# Nanobody substitutions against a YhcG N-terminal domain-containing protein

The target is a YhcG N-terminal domain-containing protein.

Target sequence: MASEILTKAYQELLDDLKNRIRNARVRAANSVNRELILLYWQIGKTTLECQAEEGWGSKVIERLADDLRHEFSDMLGLSRANLFYMRVFAEAYPEEQIVQQLAGQIPWWHNVVTIASLKDPKLREWYIRAYIENGGAGRCFPIA

Starting nanobody, numbered sequentially along the chain: EVQLVESGGGLVQAGGSLRLSCVASGITIGDYLLAWYRQPPGNERDWVATIGEDNTAYADSVKGRFTVSRDNAKNTLYLQMNSLEPEDTATYYCWDERNRIWGQGTLVTVSS

Here is the predicted structure of the unmutated complex.
């Protein structure tokens, strides 16, 4: 019969390793989220500039979404609807630093809702900080 | 060309229910982002609910009482409003973010 290895010291080690693994996975997920939000911001910023400089309309943005989906067919988030929201997002946060420091730390849908529900930039920042302080489980604008 | 038409408003007593409709023409609503706003008498338009591709979100004041949904076959956005309160009295508008257009509004009056 195999010896029992369920000692107090073993359980403490196991719990510590479990916590380290969980924390590492959270940090990795947060990094992926930040890069995705920055990419969406960059796409939105580009569409704003092209709209102002080249006169891009809704149909050109729709075509851009379709062409990107065709090239990156396994990537979610490149829908026509979402490209229009990338434009709204970049319009709401013209400075990349705000995205790096705040908006990039929260999920995309939460960013979309925050912009839609709040027009005051200071209130938007407050809600983002509250979400971050609650470890992503805040009560501000839950996804239904 | 592109038009949103709200309907289903009316007078209802507190605690009652209404379902609002927003029929789109000139566009297919599909999975584009649509929203409900409301304008109480003498006040600014306030956000009520948003429906996106796979997600919904609600203002805190209506959460648990209101449900936004859509029927792509009918090209229609819905707002189911339950447990209505006098503070819900407003003209309700649907909003299409892509084309940045409003509907004409439907009045909801909730009496005590």
């Amino acid at each position: 019969m195999a010896s029992e290895i369920l000692t107090k010291a073993y359980q403490e080690l196991l719990d510590d390793l479990k916590n380290r693994i969980r924390n590492a996975r959270v940090r990795a997920a947060n990094s992926v989220n930040r890069e995705l939000i920055l990419l969406y911001w960059q796409i939105g910023k580009t569409t704003l500039e092209c709209q102002a400089e080249e006169g891009w309309g809704s149909k050109v943005i729709e075509r851009l979404a379709d062409d990107l989906r065709h090239e990156f067919s396994d990537m979610l988030g490149l829908s026509r609807a979402n490209l229009f929201y990338m434009r709204v997002f970049a319009e709401a946060y013209p400075e990349e630093q705000i995205v790096q420091q705040l908006a990039g730390q929260i999920p995309w849908w939460h960013n979309v809702v925050t912009i839609a529900s709040l027009k005051d930039p200071k209130l938007r920042e407050w809600y983002i900080r509250a979400y971050i302080e609650n470890g992503g489980a805040g009560r501000c604008f839950p996804i239904a | 060309e592109v038009q949103l038409v709200e309907s289903g408003g009316g007078l209802v007593q507190a605690g009652g229910s209404l379902r609002l409709s927003c029929v789109a023409s000139g566009i297919t609503i599909g999975d584009y982002l649509l929203a409900w706003y409301r304008q109480p008498p003498g006040n600014e338009r306030d956000w009520v609910a948003t429906i996106g591709e796979d997600n919904t979100a609600y203002a805190d004041s209506v959460k648990g009482r209101f449900t936004v949904s859509r029927d792509n076959a009918k090209n229609t956005l819905y707002l189911q409003m339950n447990s209505l309160e006098p503070e819900d009295t407003a003209t309700y508008y649907c909003w299409d973010e892509r084309n940045r257009i409003w509907g004409q509004g439907t009045l909801v009056t909730v009496s005590s």

All structures and binding outcomes here are computer predictions, not measurements.

## The CDR loops and the target's helices

Trial 1. The binder's Tyr32 (CDR1) rests against target Arg80, Ala81 and Phe84, while its Glu53 (CDR2) hydrogen-bonds to target Ser79. What does Tyr32→Val + Glu53→His do?

Prediction: Binding is greatly reduced, and no reliable complex emerges. Losing either the broad aromatic ring or the carboxylate's hydrogen bond could be responsible. The starting design stays.

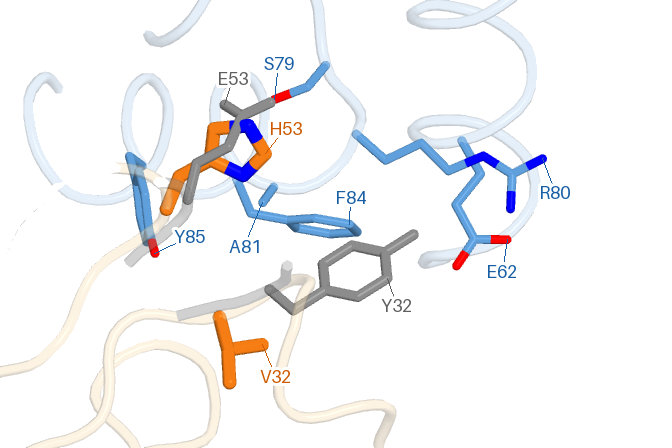
Tyr32→Val + Glu53→His near target Ser79, Arg80, Ala81 and Phe84, with old side chains gray, new ones orange and target residues blue. These views use one predicted model apiece and draw its polar contacts as dashes; the text follows the consensus of the predictions, so the two can differ.

Trial 2. Binder Asp31 only grazes target Ala81, and Glu97 in CDR3 lies against target Tyr85 and Val88. How does Asp31→Lys + Glu97→Ser fare?

Prediction: It scores far below the starting design and is dropped. Its placement is uncertain, so the cost cannot be assigned to either the charge reversal or the shorter, neutral serine.

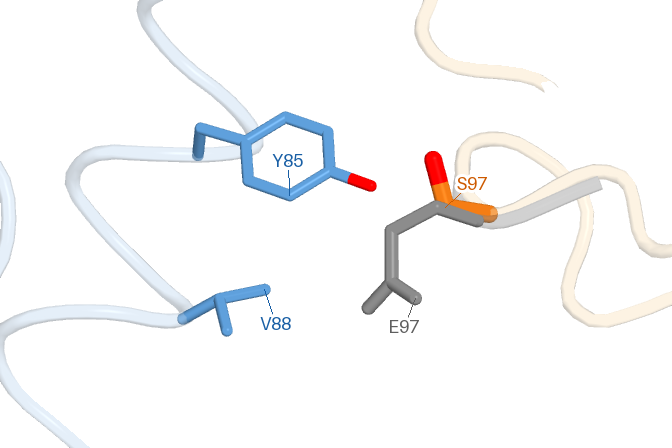
Glu97→Ser beside target Tyr85 and Val88, overlaid on the earlier design's pose.

Trial 3. Binder Gly52 in CDR2 makes only glancing contact with target Trp109. What follows from Gly52→Met?

Prediction: The substitution is computed to be favorable and is carried forward. Methionine packs against target Ala81, Tyr85, Trp109 and Val112, probably filling a hydrophobic space that glycine leaves empty. The binder also shifts, and its Glu97 loses touch with target Val88.

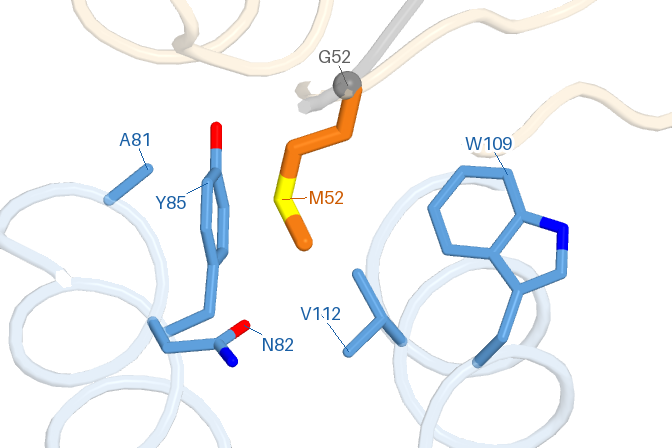
Gly52→Met among target Ala81, Tyr85, Trp109 and Val112.

## CDR3 and the surface around target Tyr85

Trial 4. Binder Tyr32 now adds a hydrogen bond to target Glu62 to its earlier packing. Binder Thr56 has a backbone hydrogen bond to target Trp109, and Glu97 touches target Tyr85 and forms a salt bridge with Lys119. What about Tyr32→Gln + Thr56→Tyr + Glu97→Tyr?

Prediction: The variant comes out far behind the best design so far and is not kept. No clear binding mode appears. Tyrosine cannot maintain the salt bridge, but any of the three substitutions may contribute.

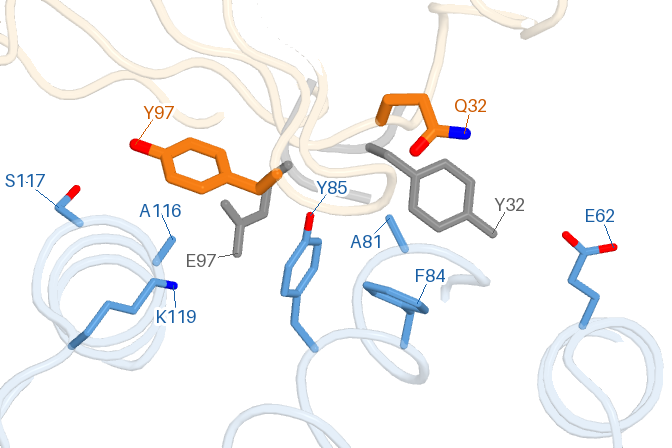
Glu97→Tyr and Tyr32→Gln near target Glu62, Phe84, Tyr85 and Lys119, overlaid on the earlier pose.

Trial 5. Binder Asp31 brushes target Ala81, Glu97 pairs with target Lys119, and Arg98 forms a salt bridge with target Glu62 while leaning on Phe84. How does Asp31→Glu + Glu97→Phe + Arg98→Lys compare?

Prediction: It scores below the best design so far and is set aside, with its docking unresolved. Only position 97 loses its charge, making it a plausible cause, though lysine also lacks arginine's flat, hydrogen-bonding end group.

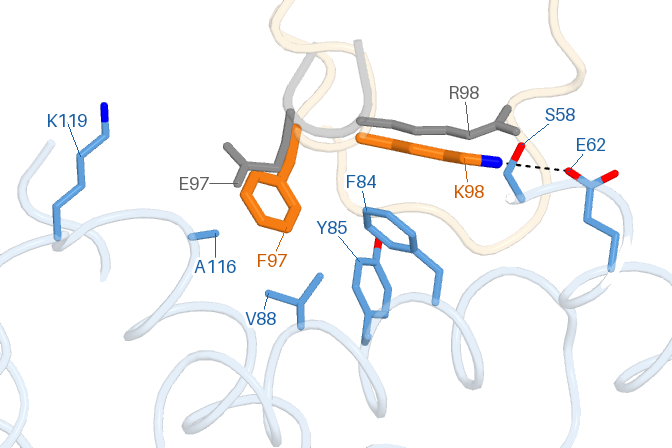
Glu97→Phe and Arg98→Lys with target Glu62, Phe84, Tyr85 and Lys119.

Trial 6. With binder Glu97 still against target Tyr85 and Lys119, what does Glu97→Met do alone?

Prediction: It is computed to be strongly unfavorable, gives no dependable pose and is discarded. Methionine is similar in length and flexibility to glutamate, which suggests that the missing carboxylate matters.

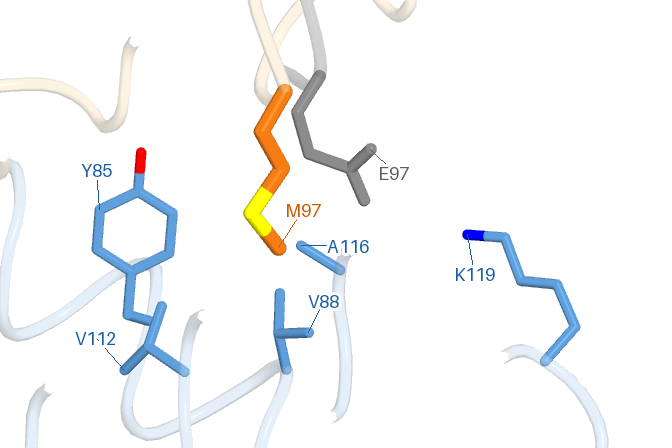
Glu97→Met near target Tyr85, Val88, Ala116 and Lys119.

## Contacts from target Phe84 to Trp109 and Ala116

Trial 7. Binder Asn55 in CDR2 lies against target Trp109. What is the effect of Asn55→Val?

Prediction: Binding falls sharply, so Asn55 stays. The binder cannot be placed with confidence, and the contacts do not explain why. Asparagine often adopts turn conformations that beta-branched valine resists, so loop shape is one possibility.

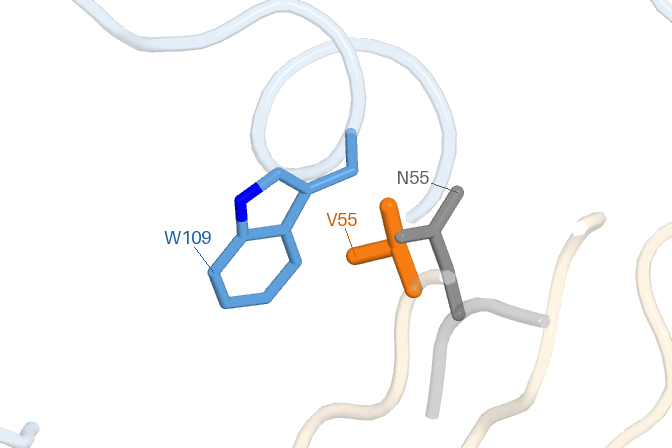
Asn55→Val beside target Trp109.

Trial 8. Binder Tyr32 touches target Glu62, Arg80, Ala81 and Phe84, and Glu97 touches target Tyr85 and Lys119. What comes of Tyr32→Ala + Glu97→Asp?

Prediction: The pair is predicted to be advantageous, and both substitutions are kept. Ala32 has no persistent contact, while Asp97 hydrogen-bonds to target Tyr85 and packs against Ala116, without the Lys119 salt bridge. The shorter acid may fit better, although neither substitution is tested alone. The ring at position 32 is apparently dispensable in this setting.

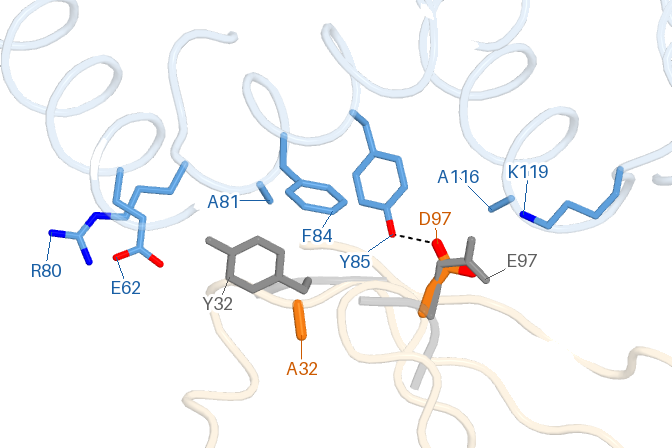
Glu97→Asp and Tyr32→Ala with target Glu62, Phe84, Tyr85 and Ala116.

Trial 9. Binder Leu33 in CDR1 sits against target Tyr85 and Ala116. How does Leu33→Ser fare?

Prediction: It scores far below the best design so far, and leucine is retained. No convincing complex forms, probably because small, polar serine cannot replace leucine's hydrophobic packing.

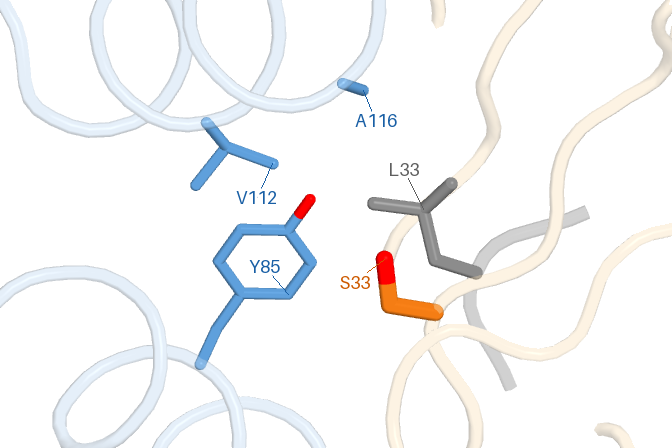
Leu33→Ser near target Tyr85, Val112 and Ala116.

Trial 10. Binder Asp97 hydrogen-bonds to target Tyr85 and touches Ala116. What happens with Asp97→Phe?

Prediction: The substitution is predicted to be very damaging and is not adopted. The pose is uncertain, but replacing a small acid with a bulky nonpolar ring again points to a preference for a carboxylate, perhaps because target Lys119 is nearby.

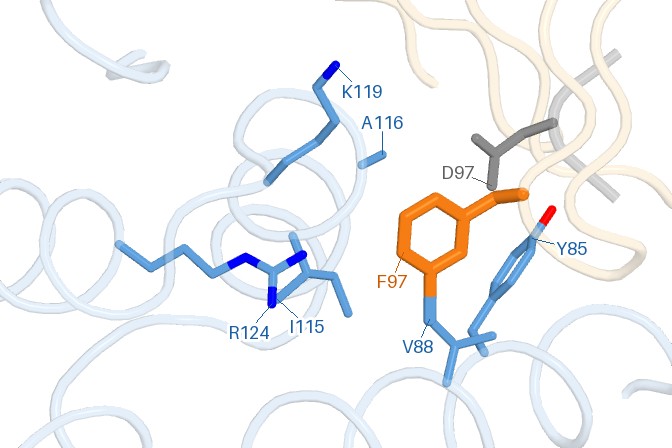
Asp97→Phe near target Tyr85, Ala116, Lys119 and Arg124.

## CDR2, the Trp109 helix and the target's C-terminal loop

Trial 11. Binder Tyr58 in CDR2 just brushes target Phe141. What does Tyr58→Phe change?

Prediction: Binding is essentially unchanged, and the best design so far keeps its tyrosine. Phe58 makes no lasting contact, and binder Asp60 loses its contact with target Cys140. The hydroxyl seems to contribute little at this edge.

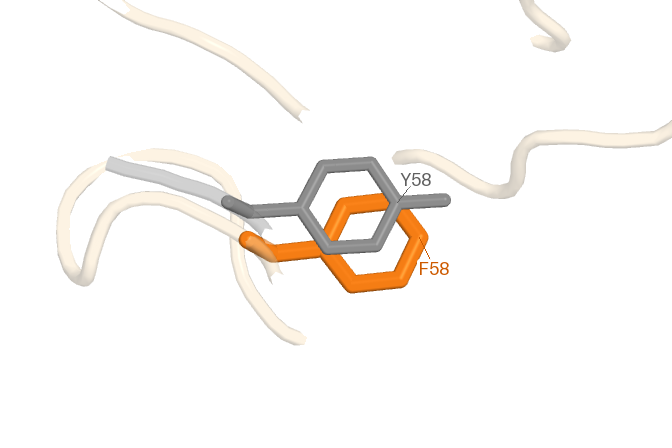
Tyr58→Phe, with no target residue close enough to be drawn.

Trial 12. Binder Tyr58 grazes target Phe141, while Asp97 engages target Tyr85 and Ala116. How does Tyr58→Glu + Asp97→Ser compare?

Prediction: It comes out far behind, lacks a well-defined pose and is dropped. This fits the other losses on removing the acid at position 97, though exchanging the ring at 58 for a charge may also hurt.

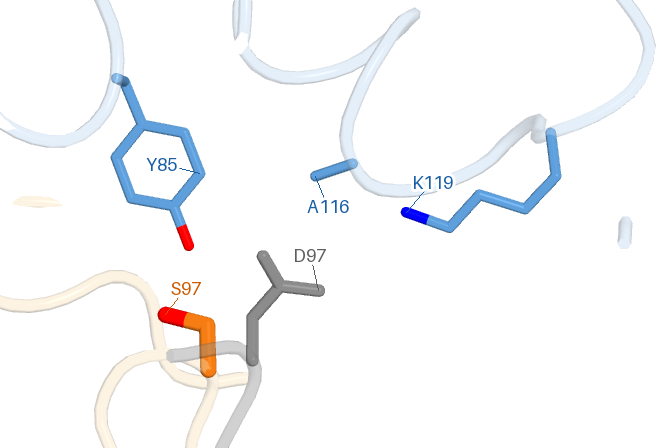
Asp97→Ser near target Tyr85, Ala116 and Lys119, overlaid on the earlier pose.

Trial 13. Binder Ala32 has no stable contact, Thr50 touches target Trp109, and Tyr58 skims target Phe141. What results from Ala32→Tyr + Thr50→Phe + Tyr58→Phe?

Prediction: Binding is improved, and all three substitutions are carried forward. Tyr32 regains its hydrogen bond to target Glu62 and its packing against Arg80, Ala81 and Phe84. Phe50 spreads across target Trp109, Val113, Ala116 and Ser117, while Phe58 only grazes target Cys140 and Pro142.

Elsewhere, binder Leu33 trades target Ala116 for Trp109, and binder Trp47 gains target Ser117. Binder Ala57 leaves target Phe141, and Asp97 loses its hydrogen bond to target Tyr85. Since Tyr58→Phe alone makes little difference, the gain probably comes from the rings at 32 and 50, in unknown shares.

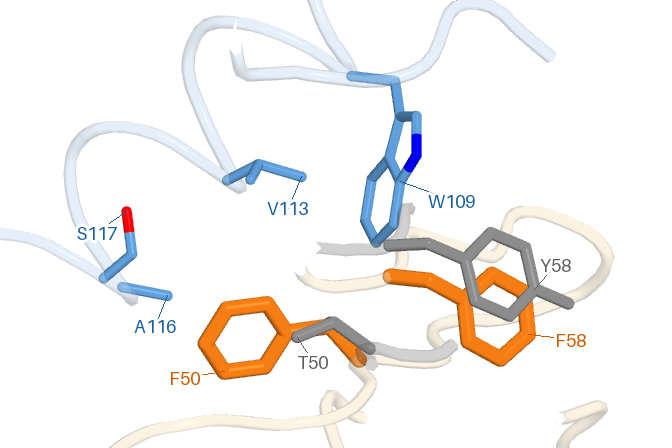
Thr50→Phe and Tyr58→Phe, with target Trp109, Val113, Ala116 and Ser117.

Trial 14. Binder Leu33 and Met52 both touch target Tyr85 and Trp109, with Met52 also reaching Ala81 and Val112. Binder Thr56 has its backbone hydrogen bond to target Trp109. What does Leu33→Asp + Met52→Ile + Thr56→Leu do?

Prediction: The combination is computed to be highly unfavorable and is not kept. No trustworthy pose results. Burying aspartate in a hydrophobic patch is likely costly, and branched isoleucine may fit less well than methionine, but the effects cannot be separated.

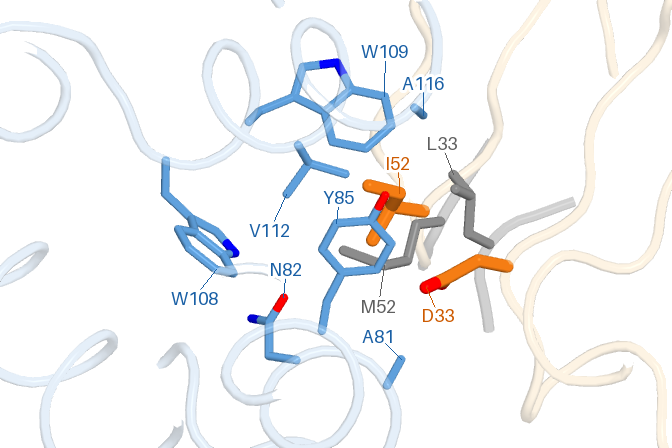
Met52→Ile and Leu33→Asp near target Ala81, Tyr85, Trp109 and Val112, overlaid on the earlier pose.

Trial 15. Binder Leu33, Phe50 and Met52 all meet target Trp109 and together cover its neighbors, including Tyr85, Val112 and Val113. How does Leu33→Pro + Phe50→His + Met52→Leu fare?

Prediction: It scores far below the best design so far and is discarded, with no settled binding mode. Proline may distort the backbone, histidine is more polar than phenylalanine, and leucine has less reach than methionine. Any of these could disturb the cluster.

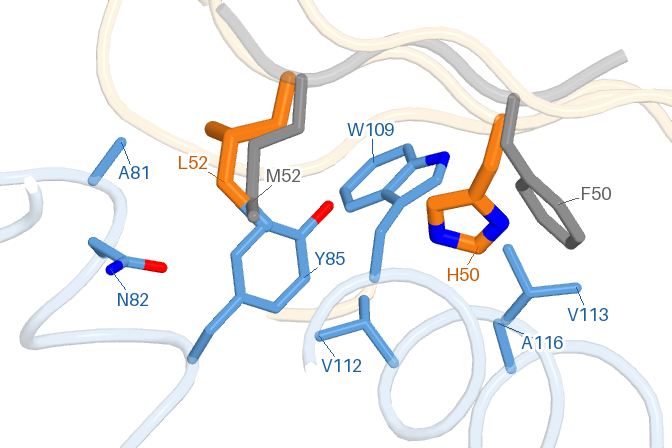
Met52→Leu and Phe50→His near target Tyr85, Trp109, Val112 and Val113.

## What this target wants from a binder

The overall best design comes from trial 13. It differs from the start by Thr50→Phe + Gly52→Met + Tyr58→Phe + Glu97→Asp and scores far above it, with a confidently predicted interface.

Final sequence: EVQLVESGGGLVQAGGSLRLSCVASGITIGDYLLAWYRQPPGNERDWVAFIMEDNTAFADSVKGRFTVSRDNAKNTLYLQMNSLEPEDTATYYCWDDRNRIWGQGTLVTVSS

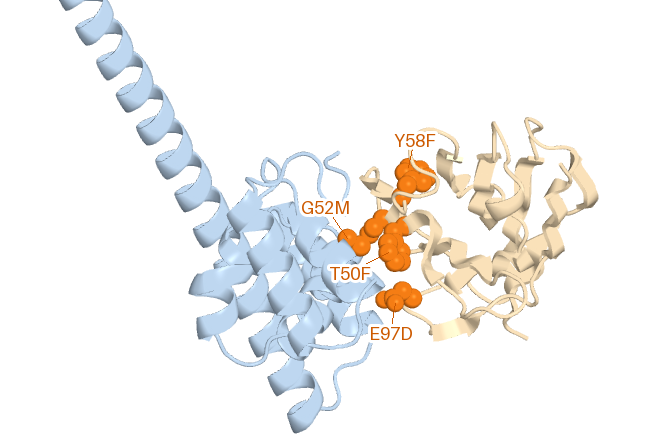
The final complex, with the target pale blue, the binder pale orange and side chains that differ from the start as orange spheres.

The predictions favor hydrophobic coverage of target Tyr85, Trp109, Val112, Val113 and Ala116. The binder supplies it with leucine at 33, an aromatic ring at 50 and a long, flexible methionine at 52. Of these, Met52 is the only gain shown by a single substitution.

Beside this patch, binder Tyr32 and Arg98 pack against target Phe84 and make polar contacts with Glu62, although Tyr32 is not indispensable. In CDR2, the modelled interface retains Glu53's hydrogen bond to target Ser79, as well as Asn55 and the Thr56 backbone against target Trp109. Peripheral position 58 accepts tyrosine or phenylalanine.

The predictions also favor an acid at binder position 97: every variant without one comes out behind, even though the final contacts do not explain this preference. They argue against uncharged residues there, against small polar or charged residues at 33, and against valine at 55.